# Designing a minibinder against RecT recombinase

A tyrosine sits on a helix of the RecT recombinase from the Terrabacteria group, offering a binder both an aromatic ring and a hydroxyl. The site around it mixes a tryptophan and other hydrophobic side chains with serines and acidic residues.

Target sequence: MRTDIEHYEHAAQPQVASLGEQMEYARALSASTILPPAFQRQPANVLIAMEEARTLDESPWTIMQEMAIISGKPSFSAKFMRTRVRKAGHLLRESFENGVARCVIIRADDPDFEHVAEWDRKKAEQHGYWGKGHWSKNPELMLRNRALSECVREACYEVMGGVGYTPDEVADFTEPVRPAGVAVSERRHDDRPDWSGILAAMKATGATQQQVLDIASSTLGKEVSTLGGLTQDELDTTASAILAASQDEPSQPVDAEVVDEATGEVQQ

Starting minibinder: MRYLDDPMSREFRRIIKNFLGKKWTPEVVAAYDAYMESGGDPAKEEEAKRVLRENGVPEYVIHFIEQEARRFRAQ

Predicted starting complex, target first:
């Protein structure tokens, strides 16, 4: 039982679907009226959730319930982070005493070392958060979420599949932080892939999922079976190529054999 | 609990039905239902997957069905 915890955390599900197949399925899922609103008629967001589900070995359904996407950036609830840390078999302890939120994580594979993160009013003030928005309304919750997410990123970020921020943190990042304002000064975590360019290009041109993958492969000079492994520069290059390709040939309708019965209608 | 009592399971089934289209035949439906009712029994799971494959259900769709069955069982 104990000996397999690391395999559980490191094992992404194998990729068994091409990007085109994934997109067709994402369109089908996005038609569901019982999905959270962020995913209804939003196949791009569903595809992000599908890729995170594969990475985390979770159901896309579970991921869509736990994931928030703010300005194209995915995030997960603090509750889900706790679940993931515990599922990995790590010890997680949280406290809030004397205005200090404290999170301690002890990895199952390194039981002699405590990873500790603390947040208090002073730290929130130093970041410019104190007294603003949710920080003014529920400061204790904000401090505890910060201690938790910081500790998870430090101790075991792999349990979150590279998405180690809460929605509140992502919301705070959309207000620029001037002290770190050098060129490309955005924290690396803010560089998570933004799929909006690809989806805008697909909407503008009518490109099918297979056409997107074909264009990406030819444009990038490598076999591309999923967008999930591409850098933002590669995604942007592909989006531009999709737009350029449509200027050279007529828009192609969706393949009748596969899509007509699932989501069918071009017009909505 | 039967899997069809779960609203997410019902919605997923509807999505798979629409996705498979003409491949959603009585035999495929029986295999799909058998998989979802298997309770994780490896022998039942393998038999259901065999029938799905023989009826042309793509491997990636079988994978999504496996994911959903795991979600249902985890609740």
């Amino acid at each position: 039982m104990r000996t397999d915890i690391e395999h559980y955390e490191h094992a992404a599900q194998p990729q068994v679907a091409s990007l085109g197949e994934q997109m067709e399925y994402a369109r089908a899922l996005s038609a569901s009226t019982i999905l959270p609103p962020a995913f209804q008629r939003q196949p791009a967001n569903v595809l992000i959730a599908m890729e995170e589900a594969r990475t985390l070995d979770e159901s896309p359904w579970t991921i869509m319930q736990e994931m928030a996407i703010i300005s194209g950036k995915p995030s997960f609830s603090a509750k889900f982070m706790r679940t993931r840390v515990r599922k990995a078999g790590h010890l997680l302890r949280e406290s809030f005493e004397n205005g200090v939120a404290r999170c301690v994580i002890i990895r199952a594979d390194d039981p002699d070392f405590e990873h500790v993160a603390e947040w208090d009013r002073k730290k929130a003030e130093q970041h410019g958060y104190w007294g603003k928005g949710h920080w003014s309304k529920n400061p204790e919750l904000m401090l505890r979420n910060r201690a938790l997410s910081e500790c998870v990123r430090e101790a075991c970020y792999e349990v979150m599949g590279g998405v180690g921020y809460t929605p509140d943190e992502v919301a705070d990042f959309t207000e620029p932080v001037r002290p770190a304002g050098v060129a490309v000064s955005e924290r690396r975590h803010d560089d998570r892939p933004d799929w909006s360019g690809i989806l805008a290009a697909m909407k503008a041109t009518g490109a099918t999922q297979q056409q997107v993958l074909d264009i990406a492969s030819s444009t990038l000079g490598k076999e591309v079976s999923t967008l999930g492994g591409l850098t933002q520069d590669e995604l942007d290059t592909t989006a531009s190529a999709i737009l350029a390709a449509s200027q050279d040939e007529p828009s192609q309708p969706v393949d009748a054999e596969v899509v007509d019965e699932a989501t069918g209608e071009v017009q909505q | 609990m039967r899997y069809l009592d779960d609203p997410m399971s019902r919605e997923f089934r509807r999505i798979i039905k629409n996705f498979l289209g003409k491949k959603w035949t009585p035999e495929v439906v029986a295999a799909y239902d058998a998989y979802m009712e298997s309770g994780g029994d490896p022998a039942k799971e393998e038999e259901a997957k065999r029938v799905l494959r023989e009826n042309g259900v793509p491997e990636y769709v079988i994978h999504f069905i496996e994911q959903e069955a795991r979600r249902f069982r985890a609740q």

The 75-residue binder meets this site mainly through helices 1 and 4. Every structure and outcome here is a model's prediction, untested in the lab. All mutations are in the binder, and each variant is built from and compared with the reference, the best design so far.

Variant 1. Q: True or false: with p.Tyr60Phe and p.Gln67Asn, the binder is no longer predicted to bind as well as the reference? A: True, predicted binding is far weaker. In the reference, Tyr60 rests against target Ala17 and Glu21, while Gln67 hydrogen-bonds to target Gln13 and the Glu58 backbone. Shorter asparagine might not reach, but the variant has no reliable placement and neither mutation can be singled out.

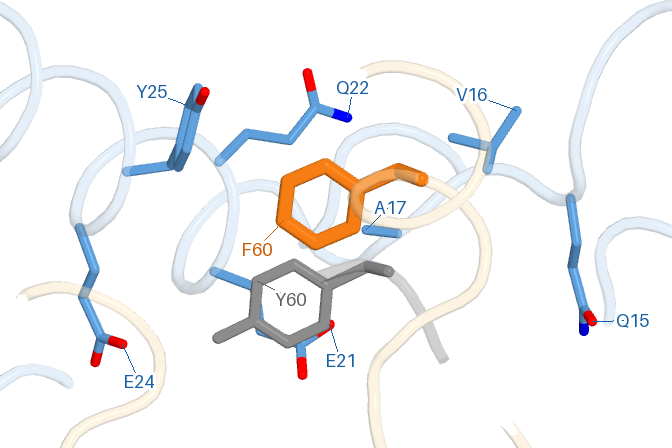
The p.Tyr60Phe site, with the old side chain gray, the new one orange, and target residues including Ala17, Glu21 and Tyr25 blue. Dashes in these pictures mark polar contacts in a single prediction; only those that persist from model to model count as bonds in the text.

Variant 2. Q: Are p.Arg14Glu, p.Lys22Tyr and p.Arg71Lys expected to increase affinity? A: No, a large decrease is expected. Originally, Arg14 grazes target Ser32, loop residue Lys22 touches target Glu261, and Arg71 lies against target Ser59 and Trp61. Losing positive charge may matter near an acidic surface, but the new complex is too uncertain to tell.

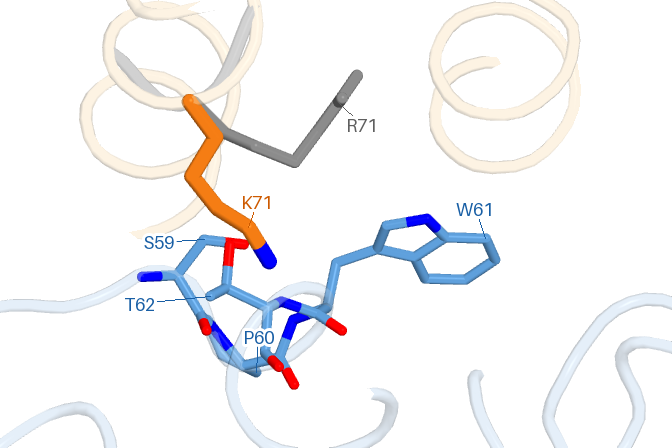
The p.Arg71Lys site beside target Ser59, Pro60 and Trp61.

Variant 3. Q: Would one expect the p.Ile15Trp and p.Gln67Ser variant to bind less well than the reference? A: Yes, predicted binding is much weaker. Helix 1's Ile15 fits against target Ala28 and Leu29, where tryptophan may be too bulky, and serine lacks Gln67's reach. With no convincing docked arrangement, both explanations remain guesses.

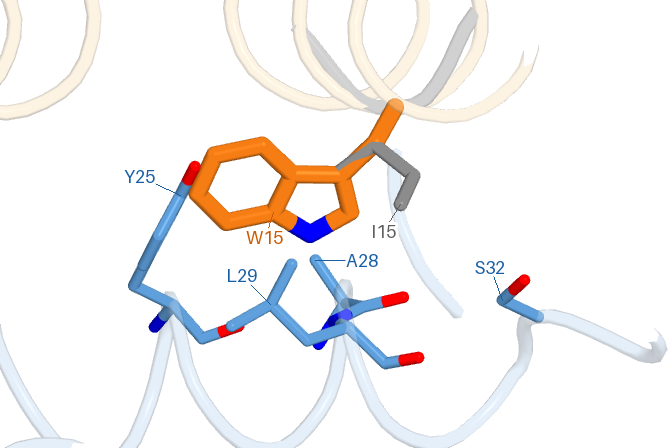
The p.Ile15Trp site beside target Tyr25, Ala28 and Leu29.

Variant 4. Q: Does p.Glu11Ile improve predicted binding, or is it a liability? A: It is predicted to be a serious liability. Helix 1's Glu11 hydrogen-bonds to target Ser32 and touches target Ile34. Isoleucine is nonpolar and branches close to the backbone, a shape that may fit poorly here, though the variant cannot be placed well enough to check.

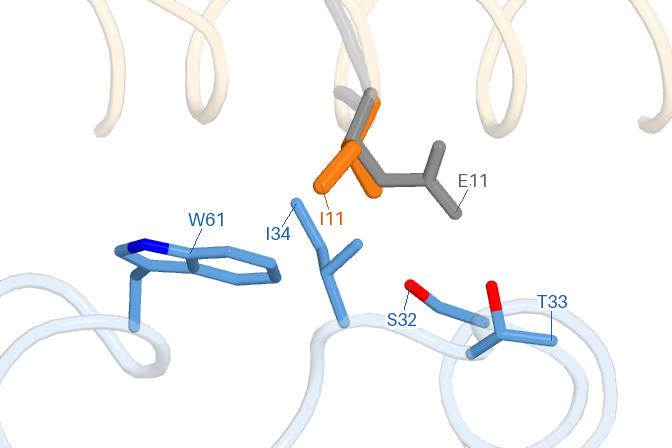
The p.Glu11Ile site beside target Ser32, Ile34 and Trp61.

Variant 5. Q: What happens to binding with p.Ile16His? A: It is predicted to rise sharply. Helix 1's Ile16 simply leans on target Tyr25, whereas histidine keeps that contact and adds a hydrogen bond, plausibly the source of the gain. The binder also shifts, picking up contacts with target Gln22, Leu29 and Ile34. This variant becomes the reference.

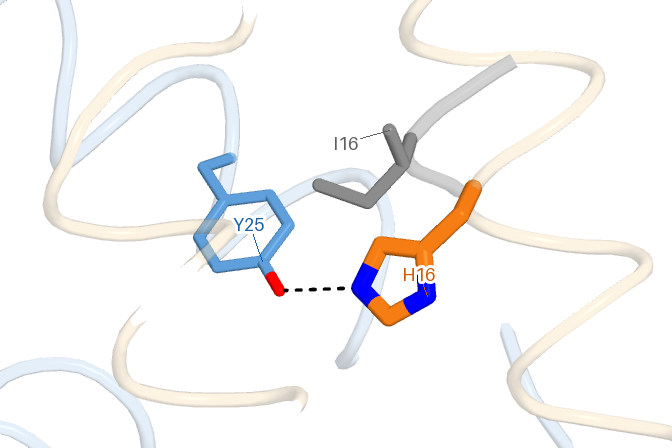
The p.Ile16His site beside target Tyr25.

Variant 6. Q: What's the verdict on p.Tyr60Phe with p.Phe64Asp? A: Unfavourable, with weaker predicted binding. On helix 4, Phe60 keeps the tyrosine's contacts and adds target Met50 and Arg54. Asp64 gains a hydrogen bond to target Tyr25 but loses target Leu29. Putting a charge among hydrophobic neighbours may outweigh the added contacts.

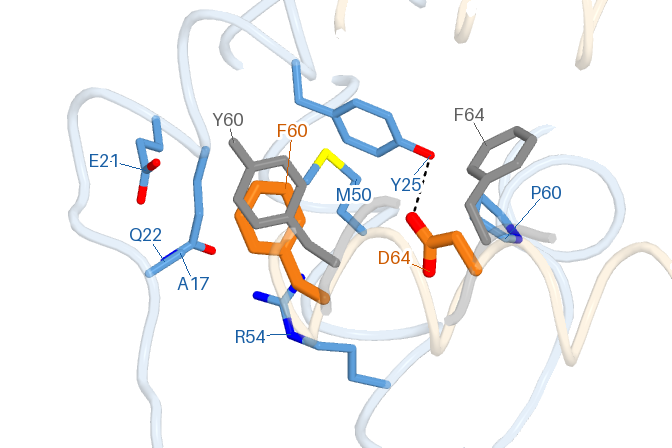
The p.Tyr60Phe and p.Phe64Asp sites among target Tyr25, Met50, Arg54 and Pro60.

Variant 7. Q: True or false: with p.Phe12Ala and p.Pro58Ala, modelled binding falls short of the reference? A: False, it is predicted to be about as good. On helix 1, Ala12 gives up target Leu29 but still touches target Trp61. Binder loop position 58 makes no lasting contact either way. The Phe12 ring seems dispensable, perhaps because binder Ile15 and Phe64 now also reach that tryptophan. The reference stands.

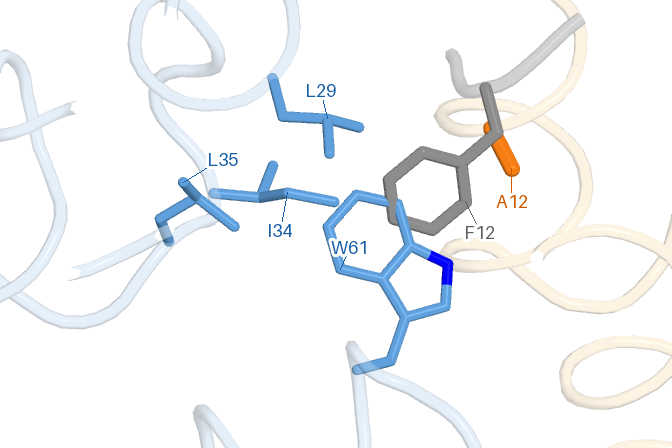
The p.Phe12Ala site beside target Leu29, Ile34 and Trp61.

Variant 8. Q: Is p.Phe64Asp alone expected to raise affinity? A: No, a steep drop is expected. Phe64 nestles against target Tyr25, Leu29 and Pro60. Aspartate again trades the leucine contact for a hydrogen bond to the tyrosine, and the binder shifts and sheds contacts elsewhere. That bond apparently cannot repay the cost of replacing a hydrophobic ring with a charge.

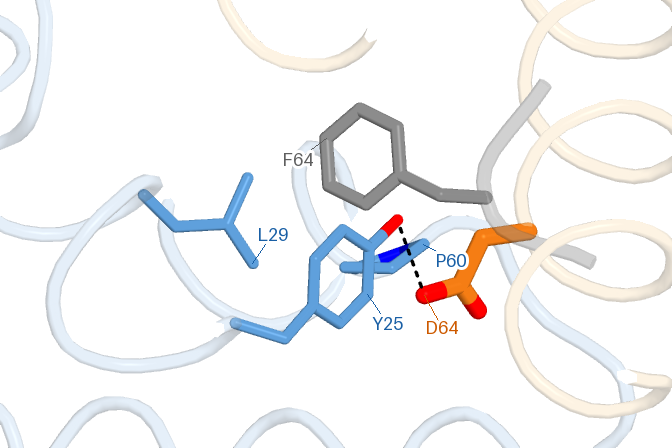
The p.Phe64Asp site beside target Tyr25, Leu29 and Pro60.

Variant 9. Q: Would one anticipate a drop in predicted binding with p.Pro58Phe, p.Tyr60Phe and p.Gln67Ala? A: No, better binding is predicted. Unlike proline, Phe58 reaches from its loop to target Val16, Ala17 and Glu21. Phe60 leaves target Glu21 and gains Met50 and Arg54. Ala67 loses hydrogen bonds to target Asp57 and the Ser59 backbone but stays against the target as the binder shifts. Broader hydrophobic coverage may explain the gain, although no mutation is isolated. All three enter the reference.

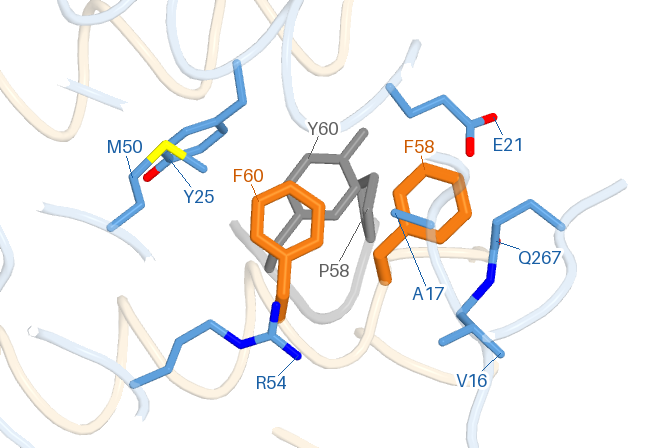
The p.Pro58Phe and p.Tyr60Phe sites among target Val16, Ala17, Glu21, Tyr25 and Met50.

Variant 10. Q: Do p.Met8Tyr, p.Phe12Gln and p.Arg71Ala help or hinder modelled binding? A: Neither, the set is predicted to be neutral. Tyr8 keeps methionine's packing with target Trp61 and adds Ile34, but loses a backbone hydrogen bond. Gln12 leaves target Pro60 and hydrogen-bonds to target Tyr25 and Trp61, while Ala71 lets go of target Ser59. Gains and losses may cancel, and the reference is kept.

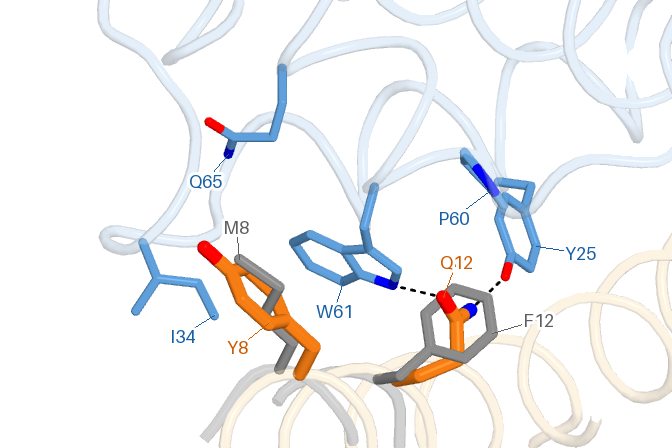
The p.Met8Tyr and p.Phe12Gln sites beside target Tyr25, Ile34 and Trp61.

Variant 11. Q: What happens to binding with p.Ile15Gly, p.Glu59Gln and p.Glu68Asp? A: It is predicted to fall heavily. In the reference, Ile15 touches target Ala28, Leu29 and Trp61, Glu59 meets target Pro14 and Gln15, and Glu68 hydrogen-bonds to target Ser59. Glycine removes packing and tends to loosen helices, but without a trustworthy complex the cause stays open.

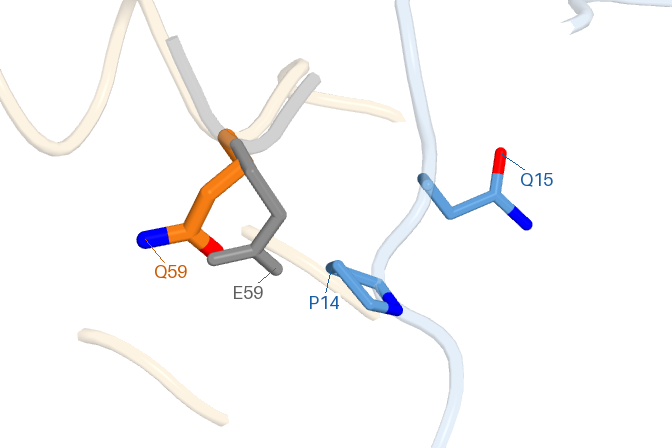
The p.Glu59Gln site beside target Pro14 and Gln15.

Variant 12. Q: What's the verdict on p.His16Phe? A: Unfavourable, with far weaker modelled binding. Phenylalanine still touches target Tyr25 but cannot make histidine's hydrogen bond. Since isoleucine also does much worse here, the polar interaction probably matters more than simply having a ring.

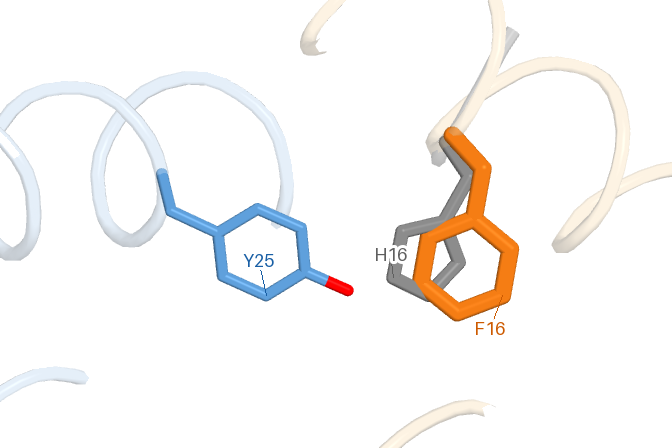
The p.His16Phe site beside target Tyr25.

Variant 13. Q: True or false: with p.Phe60Arg and p.Phe64Glu, the binder is expected to hold the target less well? A: True, predicted binding is much weaker. Arg60 forms a salt bridge with target Glu51, but sits near the target's like-charged Arg54 and loses most of the ring's packing. Glu64 loses target Met50, Ala53 and Arg54. Charges look like poor substitutes for these rings.

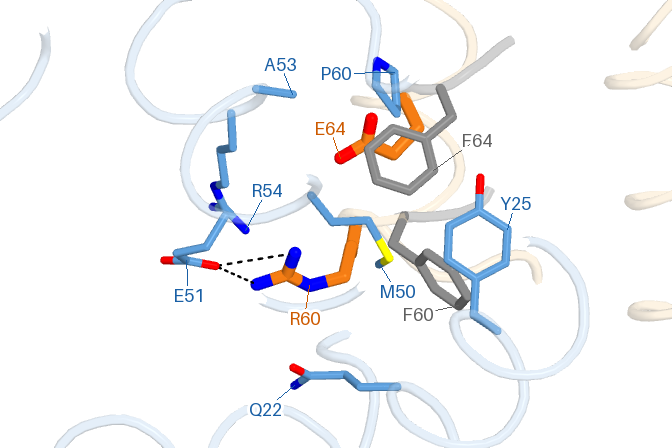
The p.Phe60Arg and p.Phe64Glu sites among target Tyr25, Met50, Glu51 and Arg54.

Variant 14. Q: Is p.Arg71Gln expected to increase affinity? A: No, a large decrease is expected. This helix 4 position swaps target Ser59 for Trp61, and the binder moves, costing its Met8, Glu11 and Ile15 interactions with that tryptophan. Alanine is tolerated here in variant 10's combination, so the local contacts do not readily explain the drop.

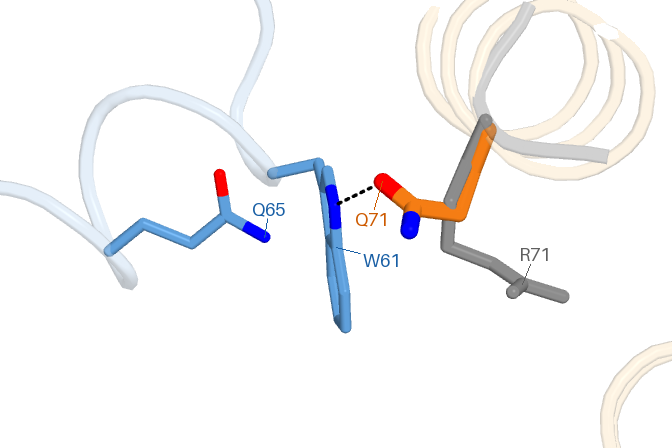
The p.Arg71Gln site beside target Trp61 and Gln65.

Variant 15. Q: Would one anticipate lower predicted affinity with p.Glu11Leu and p.Phe12Leu? A: No, comparable binding is expected. Leu11 loses the hydrogen bond to target Ser32 but lies against target Leu29, Ser32 and Ile34. Leu12 withdraws from target Pro60 and Trp61. The hydrogen bond thus seems optional here, and variant 4 may reflect isoleucine's shape or its different background. The reference is unchanged.

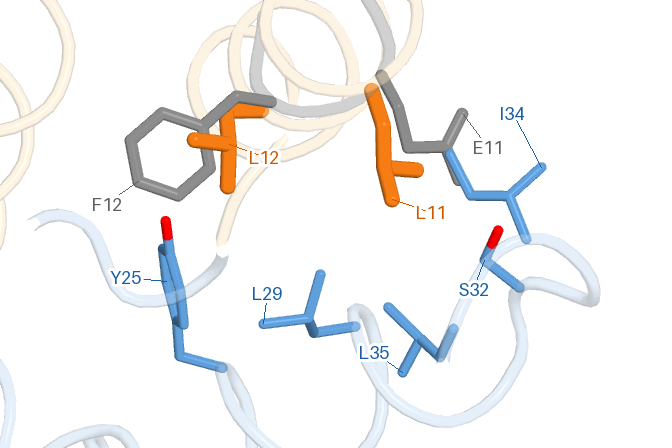
The p.Glu11Leu and p.Phe12Leu sites beside target Tyr25, Leu29, Ser32 and Ile34.

Variant 16. Q: Do p.Phe19Tyr, p.Phe64Leu and p.Arg70Met improve computed binding, or are they a liability? A: Together they are a major predicted liability. Helix 1's Tyr19 preserves contact with target Glu24 and Tyr25. Leu64 loses target Met50, Ala53 and Arg54, and Met70 forfeits a salt bridge to target Asp57. Position 64 may need size as well as hydrophobicity, though the other mutations could contribute.

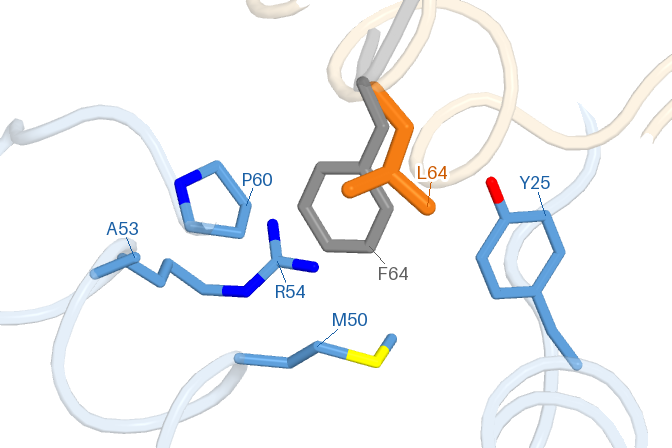
The p.Phe64Leu site among target Tyr25, Met50, Ala53, Arg54 and Pro60.

Variant 17. Q: What happens to binding with p.Met8Arg and p.Asn18Gln? A: It is predicted to go up. On helix 1, Met8 engages target Trp61, whereas Arg8 lies along target Ile34 and hydrogen-bonds to its backbone. Binder position 18 makes no persistent contact before or after. Binder His63 gains a hydrogen bond to the target's Glu58 backbone, while Glu11 loses its bond to target Ser32. Arginine's long stem and polar tip offer a plausible explanation, but its effect is not isolated. Both mutations are kept.

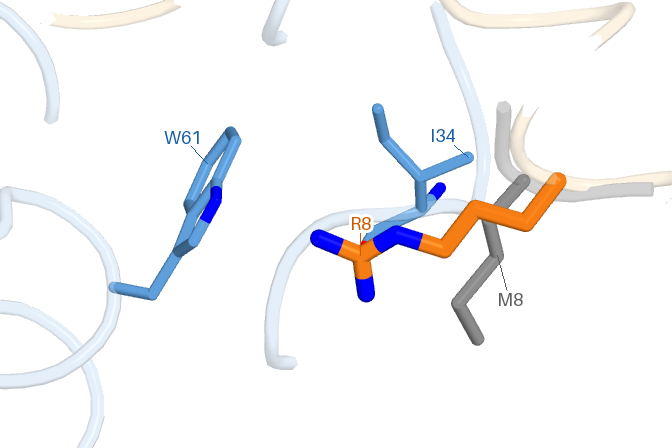
The p.Met8Arg site beside target Ile34 and Trp61.

The best design overall is variant 17, predicted to bind far better than the start. It carries p.Met8Arg, p.Ile16His, p.Asn18Gln, p.Pro58Phe, p.Tyr60Phe and p.Gln67Ala.

Final sequence: MRYLDDPRSREFRRIHKQFLGKKWTPEVVAAYDAYMESGGDPAKEEEAKRVLRENGVFEFVIHFIEAEARRFRAQ

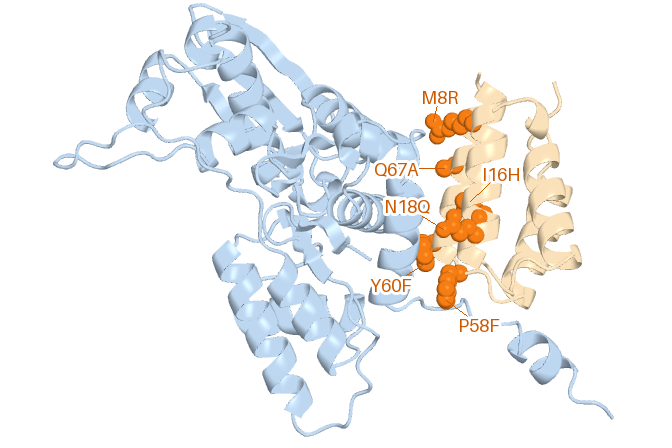
The final complex, with the target pale blue, the binder pale orange and side chains that differ from the start as orange spheres.

For this target, the predictions favor surrounding its Tyr25 with hydrophobic rings and a well-placed hydrogen-bond partner. The clearest evidence supports binder His16 as that partner and binder Phe64 against target Tyr25, Leu29, Met50 and Pro60. Combined mutations also support phenylalanines at binder positions 58 and 60, a medium-sized hydrophobic residue at 15, and arginine at 8 reaching the target's Ile34 backbone. Binder position 12 appears permissive, and 67 can be small.

The predictions disfavor a purely nonpolar side chain at binder position 16, an acid at 64, isoleucine at 11 and glutamine at 71. More tentatively, they argue against arginine at 60, leucine at 64, and either glycine or tryptophan at 15. They favor new polar bonds that preserve hydrophobic packing around the target's Tyr25 over those that replace it.